User: The target is bifunctional adenosylcobalamin biosynthesis protein from an unclassified Oleiphilus, possibly just one domain of it.

Target sequence: MKHLILGGVKSGKSRYAENSARTLSDKVAVVVTAEPLDEEMKARIARHIADRSAHWQTKEAPIDLAAALKQLDRDPSVEVVIVDCLTLWITNLLVKPKVSDRLAHYVAEFEKELKHFTKPLLLVSNETNMGIMPVDALSRRFCDETGRLHQRLAAAVDRVDLIVAGLPVSVKP

Starting binder: SREKIREVFRLAEEYFDENGGNLTFEDFKKIARKVDPDMSDEEALFLLITFFHAVDNDDDLLDLFLQ

Co-folded model of the target and the binder:
């Protein structure tokens, strides 16, 4: 089952995804799209996730999300995958000069892998398009790219929830 | 630098808390550029979304960035 979980800042969307995954299996891998500042921070982030959810793994994928998903789909020690989060992932693609011209490539490869992914998958992302459009070009592109992605994912996944104040609103049951 | 990023996140958290969780990209750019005047819009957006992600996951993750 593939599940898109949307919410605003401090909506509880990440906690909701974690609780949902925990009901499915204790063999969870979290794909972390945050780019660590250095190797020490990388290790601290990974340990923090593992400590918070006993025996959970981390996989870093700030750019190539499809490759990370392929690896986890084949890993017998992983039964459920959380991607945390798509908004940060899109940000990484937009702001890196060597990568930004190829944003469509990385997104298309992710959507292809999503289609073939065999394990339960929870996708966490920010809802960015319920308010006033930002005035600067970069923020507008960010909202545009995330909004287009969310629409395509909502059509492709089995369930969509919007998290408001820690509570799910079923958008696609 | 890590020290500059820590200071940006510290100031952003203070502003975020004082303003009821309201932190715009324009507000964040002003905060960030007090610490690093040469910060590009791309770097500022990256840091803002990273900050929001850290706040969403819990206070412990944000503390890791602040240390």
């Amino acid at each position: 089952m593939k599940h898109l979980i949307l919410g605003g800042v401090k909506s509880g969307k990440s906690r909701y995804a974690e609780n949902s995954a925990r009901t499915l299996s204790d063999k969870v891998a979290v794909v972390v799209t945050a780019e660590p500042l250095d190797e020490e921070m990388k290790a601290r982030i990974a340990r923090h996730i593992a400590d918070r959810s006993a025996h959970w793994q981390t996989k870093e994928a700030p750019i190539d999300l499809a490759a990370a998903l392929k690896q986890l789909d084949r890993d017998p020690s992983v039964e459920v995958v959380i991607v945390d989060c798509l908004t940060l992932w899109i940000t990484n693609l937009l702001v890196k000069p060597k990568v930004s011209d190829r944003l469509a490539h990385y997104v298309a490869e992710f959507e292809k892998e999503l289609k073939h992914f065999t394990k339960p998958l929870l996708l966490v992302s920010n809802e960015t398009n319920m308010g006033i459009m930002p005035v600067d070009a970069l923020s507008r592109r960010f909202c545009d790219e995330t909004g287009r992605l969310h629409q395509r994912l909502a059509a492709a996944v089995d369930r969509v929830d919007l998290i408001v104040a820690g509570l799910p609103v079923s958008v696609k049951p | 630098s890590r020290e500059k990023i820590r200071e940006v996140f510290r100031l952003a958290e203070e502003y975020f808390d004082e303003n009821g969780g309201n932190l715009t990209f324009e507000d964040f750019k002003k905060i960030a550029r007090k610490v690093d005047p040469d910060m590009s819009d791309e770097e500022a957006l990256f840091l803002l979304i990273t900050f929001f992600h850290a706040v969403d996951n819990d206070d412990d993750l944000l503390d890791l960035f602040l240390q």

Reply: All structures and binding changes here come from a computational model's assessment of predicted interfaces, not from measurements.

User: The first step changes the binder with D41I and L64W. What happens?

Reply: Predicted binding stays about the same. Hydrophobic side chains go into helices 3 and 4, but the binder cannot be placed reliably on the target before or after. The starting sequence remains the working design.

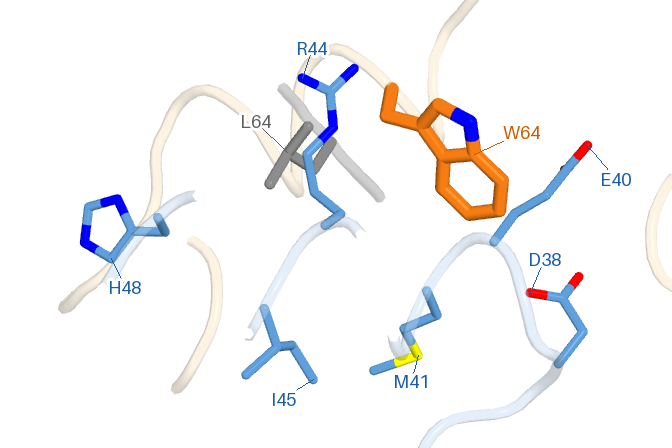
L64W near target M41, R44 and H48, with the old side chain gray, the new one orange and target residues blue. The close-ups each come from a single predicted structure, whose polar contacts are dashed; the text goes by what most predictions agree on, which may be fewer bonds.

User: What about E42S with D58V?

Reply: This version is predicted to bind worse and is dropped. It removes negative charges from helix 3 and the following loop, but without a dependable pose, contacts cannot explain the decline.

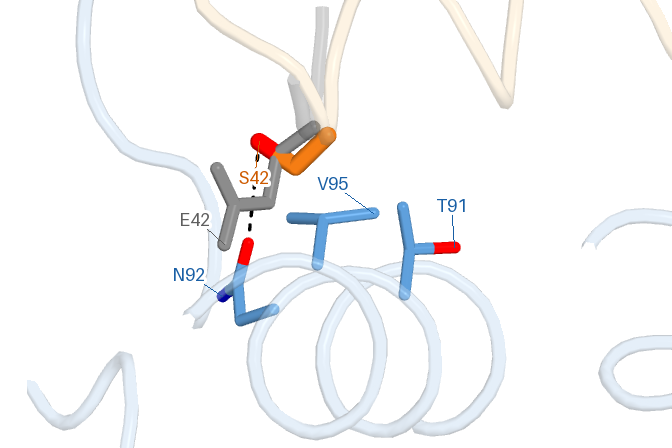
E42S near target T91, N92 and V95, with the old binder laid onto the new pose.

User: And F52V with N57Q?

Reply: There is no real change in predicted binding. One helix 3 side chain shrinks and another lengthens, while the binder's placement stays uncertain. Neither is kept.

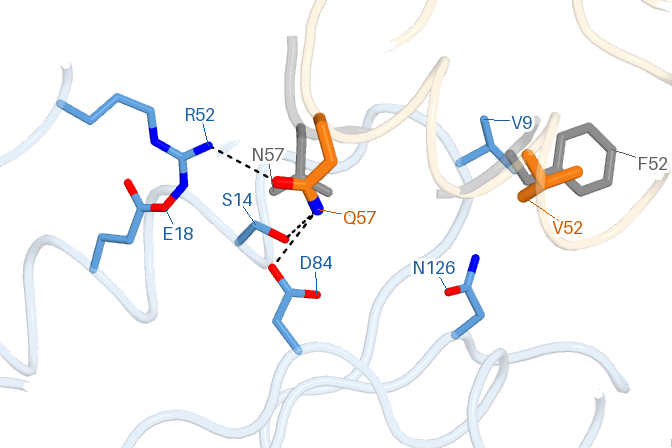
F52V and N57Q with target V9, S14, R52 and D84.

User: How do D41M and D56K fare?

Reply: The binder is predicted to bind worse, so both are discarded. Helix 3 trades its aspartates at these positions for a hydrophobic residue and a positive one, but the pose is too uncertain to say which matters.

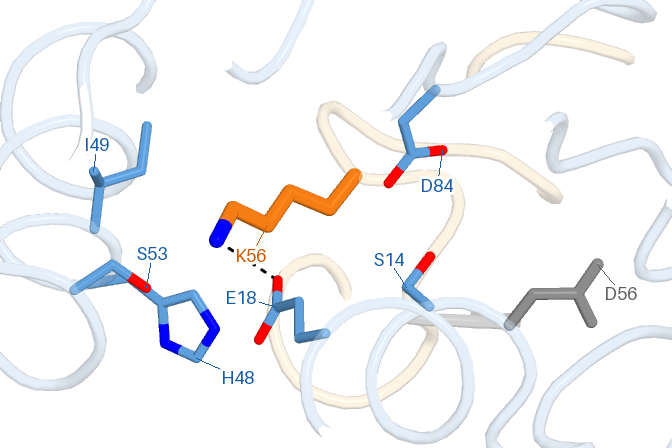
D56K near target S14, E18 and D84, with the old binder laid onto the new pose.

User: What does L45F do alone?

Reply: It leaves predicted binding about where it was. An aromatic ring in helix 3 does not settle the binder's position, and the working design stays as it is.

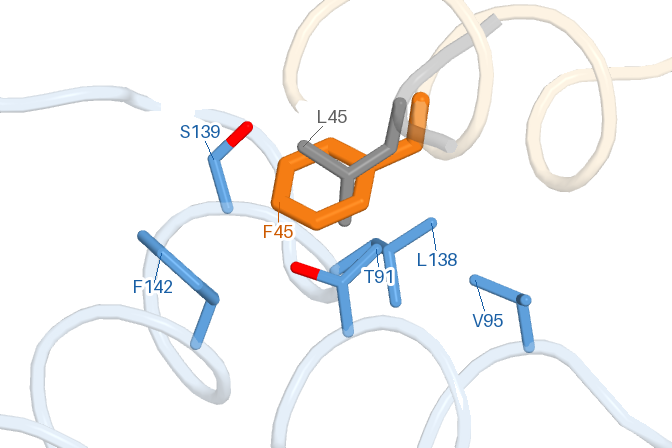
L45F with target T91, V95, L138, S139 and F142.

User: And A54M?

Reply: That is predicted to bind better. With alanine there was no trustworthy pose; now there is one, with the binder's M54, in helix 3, resting against target M41. The longer, flexible side chain probably reaches a hydrophobic partner that alanine cannot. A54M enters the working design.

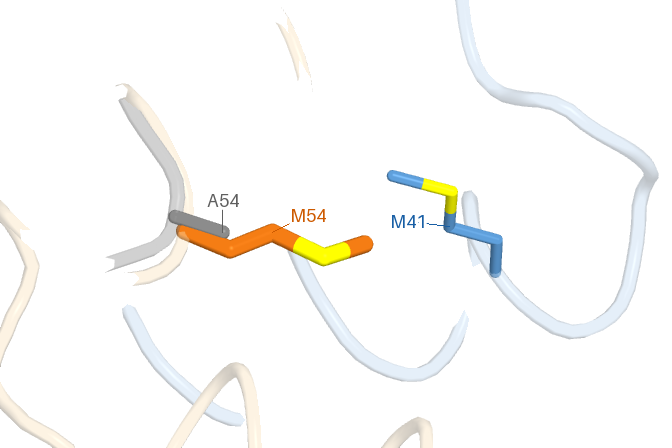
A54M beside target M41.

User: What does L45F do on this new background?

Reply: Predicted binding is essentially unchanged. Leucine touches target L138, while phenylalanine also reaches T91, S139 and F142. Elsewhere, binder F16 loses target V9 and K10, and binder I49 loses target F142, which may offset the gain. Leucine stays.

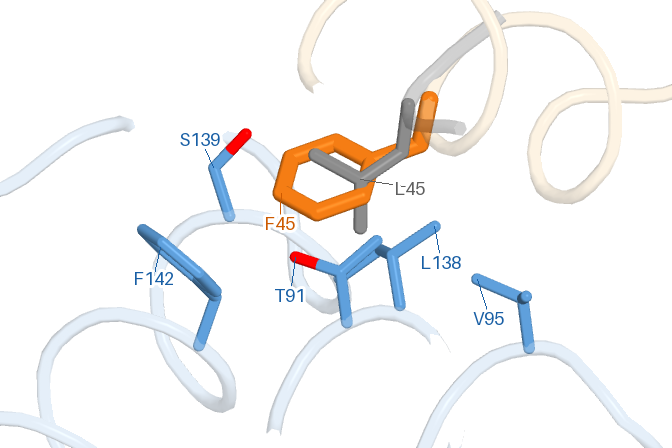
L45F with target T91, L138, S139 and F142.

User: What about N57Q with L64E?

Reply: Together they are predicted to bind better, and both are kept. Binder N57 only grazes target S14, H48, R52 and D84, whereas the longer glutamine hydrogen-bonds to R52 and D84. In helix 4, binder E64 retains leucine's backbone hydrogen bond to target R44, lies against that residue and adds a hydrogen bond to target H48. Polar side chains seem to suit this charged region, though the credit cannot be divided between them.

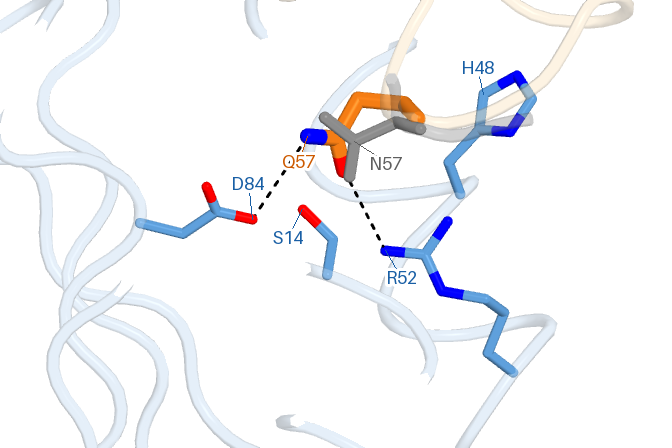
N57Q with target S14, H48, R52 and D84.

User: How about H53W and F65Y?

Reply: The design is predicted to bind far better. Binder H53 touches target D84 and L88. Tryptophan spreads across target V32, A34, I45, C85 and L88, and hydrogen-bonds to D84, including its backbone. A large ring system with an NH donor plausibly suits a hydrophobic pocket edged by an acid.

In helix 4, F65 leans on target L37, while tyrosine, with its added hydroxyl, hydrogen-bonds to target D38 and sits against D38 and M41. Both changes carry forward and share the credit.

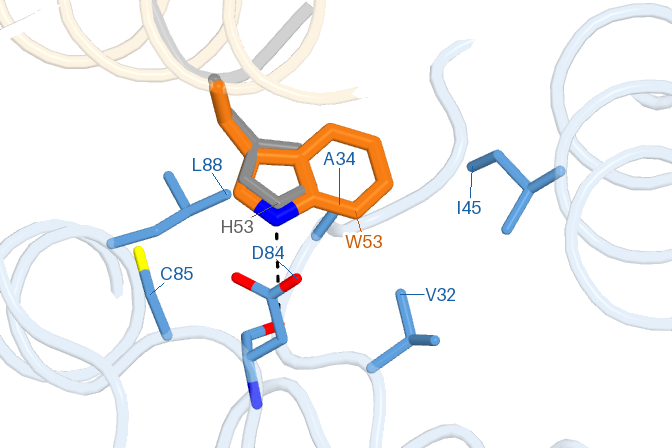
H53W with target V32, A34, I45, D84, C85 and L88.

User: What happens with R2K in helix 1?

Reply: It makes little difference to predicted binding. Lysine still touches target D38 but lacks arginine's salt bridge. Binder T24 and L48 pick up target G131 and I132, respectively, while binder Q57 loses its hydrogen bond to target R52. These shifts may cancel, and R2 stays.

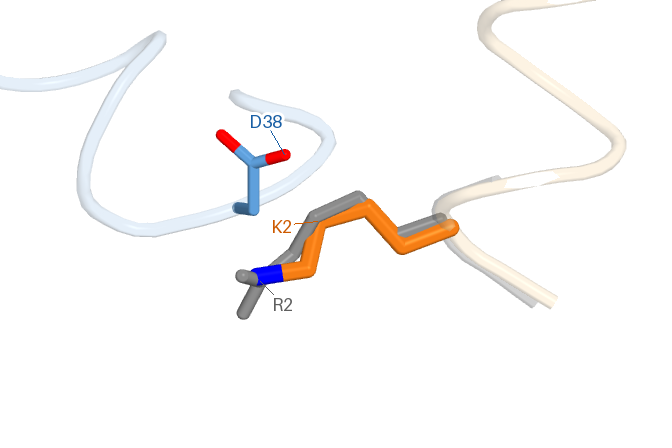
R2K beside target D38.

User: And F46M?

Reply: The design is predicted to bind about as well as before. In helix 3, phenylalanine meets target E35, L37 and V95; methionine keeps V95 but turns to T91 and N92. Binder Q57 gains target H48, while binder F9 loses target L37 and binder E64 loses its backbone bond to target R44. Either hydrophobic residue appears to serve, and F46 remains.

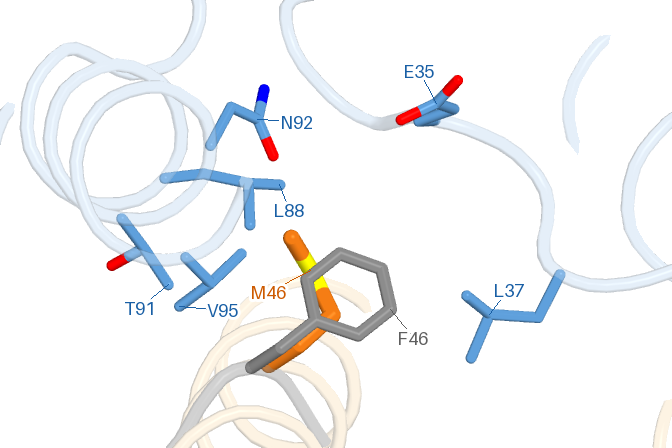
F46M with target E35, L37, T91, N92 and V95.

User: What does I49H do?

Reply: It is predicted to bind better and joins the working design. Isoleucine, in helix 3, contacts target T87, L88, T91 and F142. Histidine keeps only T91 and F142 but hydrogen-bonds to T91, so a polar ring may fit well between a hydroxyl and an aromatic neighbour.

Changes around target D136 could also contribute: binder F25 now touches it, and binder D41 no longer holds a like charge close by. Binder Q57 gives up its hydrogen bond to target R52.

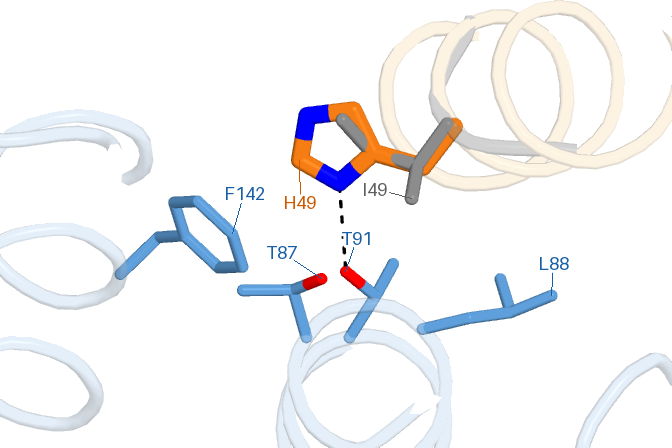
I49H with target T87, L88, T91 and F142.

User: How do E26Q and Y65R turn out?

Reply: Predicted binding gets worse, and neither is kept. In helix 2, E26Q removes a negative charge near target D136, leaving only a faint contact. Binder R65 finds no lasting partner, whereas tyrosine bonds to target D38 and covers D38 and M41. Binder L47 also loses target L37, and binder D58 loses target H48. Losing the tyrosine is the likelier cause, although it is not changed alone.

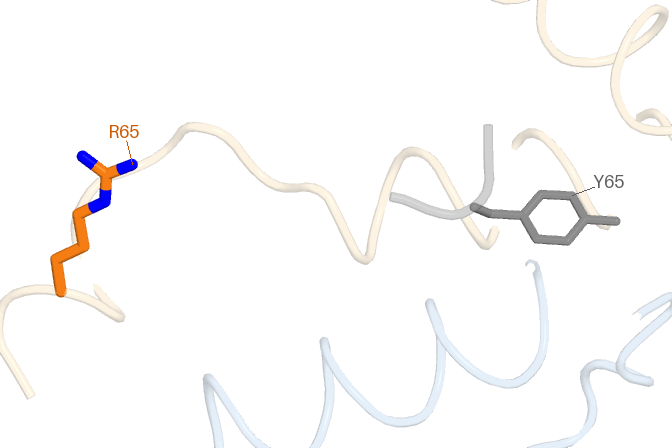
Y65R, with the old binder laid onto the new pose and no target residue close enough to draw.

User: What about D56M?

Reply: That version is predicted to bind far worse and is set aside. Binder D56, in helix 3, accepts a hydrogen bond from the backbone of target K10 and forms a salt bridge with target K13. Methionine touches target V9, K13 and C85 but supplies neither interaction. The hydrogen bonds from binder H49 to target T91 and binder D58 to target H48 also vanish, and new contacts from binder V55 and Q57 do not compensate.

The target's stretch from G7 to S14 resembles a phosphate-binding loop, which would explain a preference for negative charge.

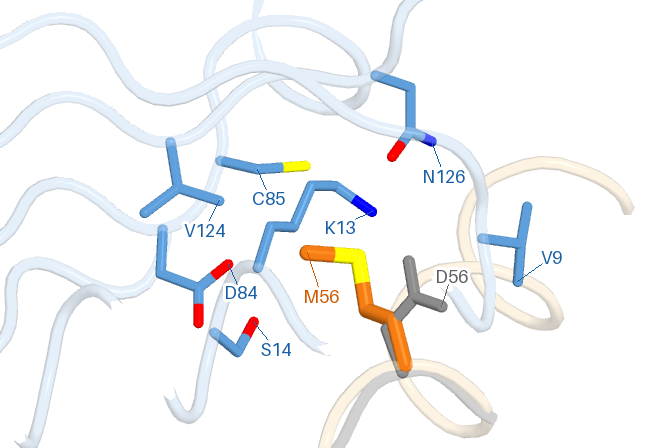
D56M with target V9, K13, S14, C85 and N126.

User: What if R6K, L45F, D58G and L61F come together?

Reply: The combination is predicted to bind better, and all are carried forward. In helix 1, K6 preserves arginine's salt bridge to target E40. Binder F45 extends leucine's contacts with target T91 and L138 to V95, S139 and F142. In helix 4, F61 adds target I45 to leucine's R44 and H48. The loop residue G58 surrenders aspartate's hydrogen bond to target H48 and salt bridge to target R52, but binder Q57 now bonds to H48.

Binder Y65 also gains target E40, while binder E42, L47 and H49 lose some interactions. Broader aromatic coverage may outweigh the losses, but no single change can be credited, and L45F alone was neutral earlier.

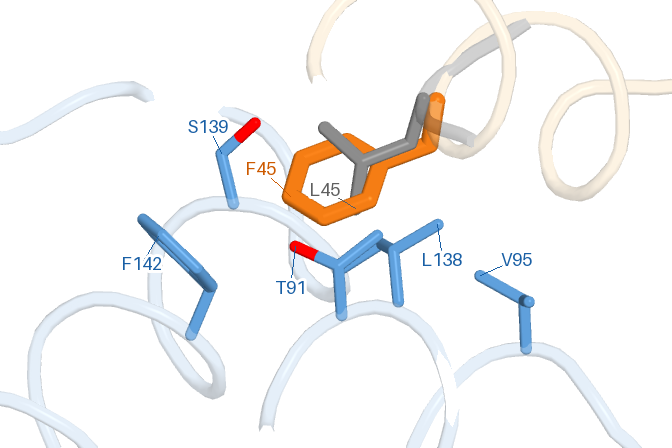
L45F with target T91, V95, L138, S139 and F142.

User: And F45M from there?

Reply: Predicted binding holds roughly level. Methionine keeps the ring's contacts with target V95, L138, S139 and F142 but loses T91. Binder E42 regains target L138, and binder H49 its hydrogen bond to target T91. The patch seems to need hydrophobic bulk more than a ring specifically. F45 stays.

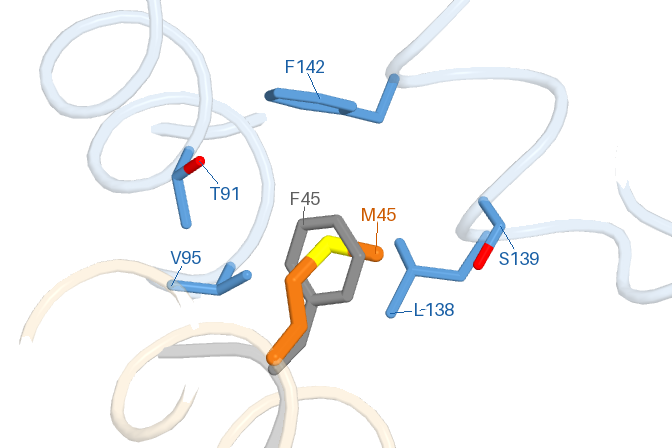
F45M with target T91, V95, L138, S139 and F142.

User: What about K6Y with D56F?

Reply: This pair is predicted to bind far worse and is not adopted. Binder Y6 only brushes target D38, where lysine had a salt bridge to E40. Binder F56 lies against target V9 and N126, without aspartate's bonds to K10 and K13. Binder R2 also loses contact with target D38, and binder W53 loses its contact and backbone bond with target D84. The earlier D56M result suggests that losing the aspartate could explain much of the drop, though K6Y may add to it.

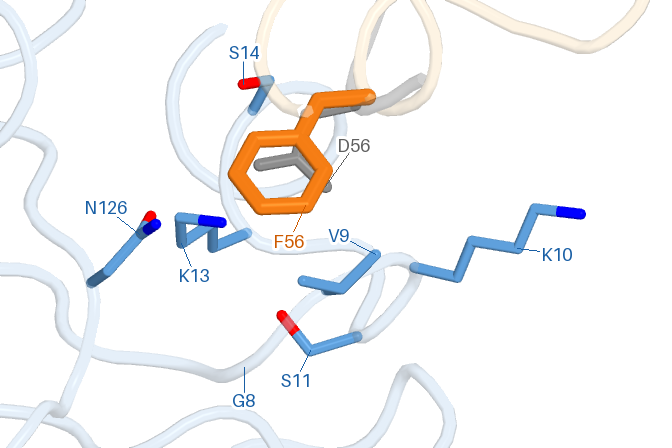
D56F with target V9, K10, K13 and N126.

User: Which design is best overall, and what does this target want?

Reply: The best is the working design carrying R6K, L45F, I49H, H53W, A54M, N57Q, D58G, L61F, L64E and F65Y. It has a confidently modelled interface and is predicted to bind far better than the start.

Its sequence is: SREKIKEVFRLAEEYFDENGGNLTFEDFKKIARKVDPDMSDEEAFFLLHTFFWMVDQGDDFLDEYLQ

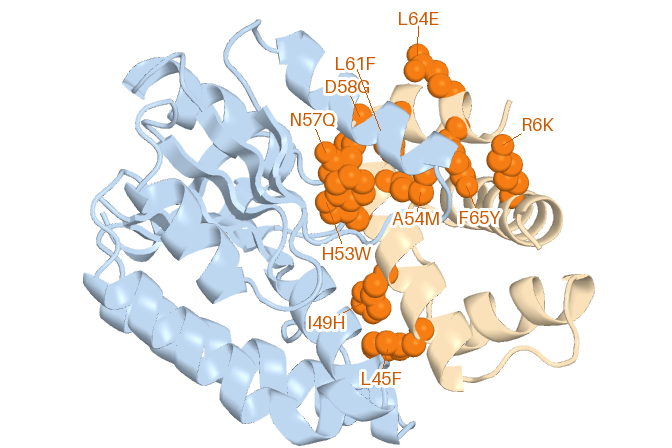
The whole final complex, with the target pale blue, the binder pale orange and side chains that differ from the start as orange spheres.

The predictions favor an interface built around binder helix 3. The clearest preferences, each from a single change, are aspartate at 56 for target K10 and K13, methionine at 54 against target M41, and histidine at 49 beside target T91 and F142. Tryptophan at 53, in the pocket around target V32, I45 and L88, and tyrosine at 65, by target D38 and M41, together bring the largest predicted gain.

Around that core, the predictions support glutamine at 57 for target H48 and D84, phenylalanine at 61 and glutamate at 64 along the target's R44 helix, and positive side chains at 2 and 6 facing target D38 and E40. Positions 45 and 46 accept either aromatic or aliphatic hydrophobic residues.

Above all, the predictions argue against replacing D56 with a hydrophobic residue. Less directly, they discourage arginine at 65 and tyrosine at 6. At this site, added surface contact is not expected to pay for the loss of a well-placed charge in the target's glycine-rich loop.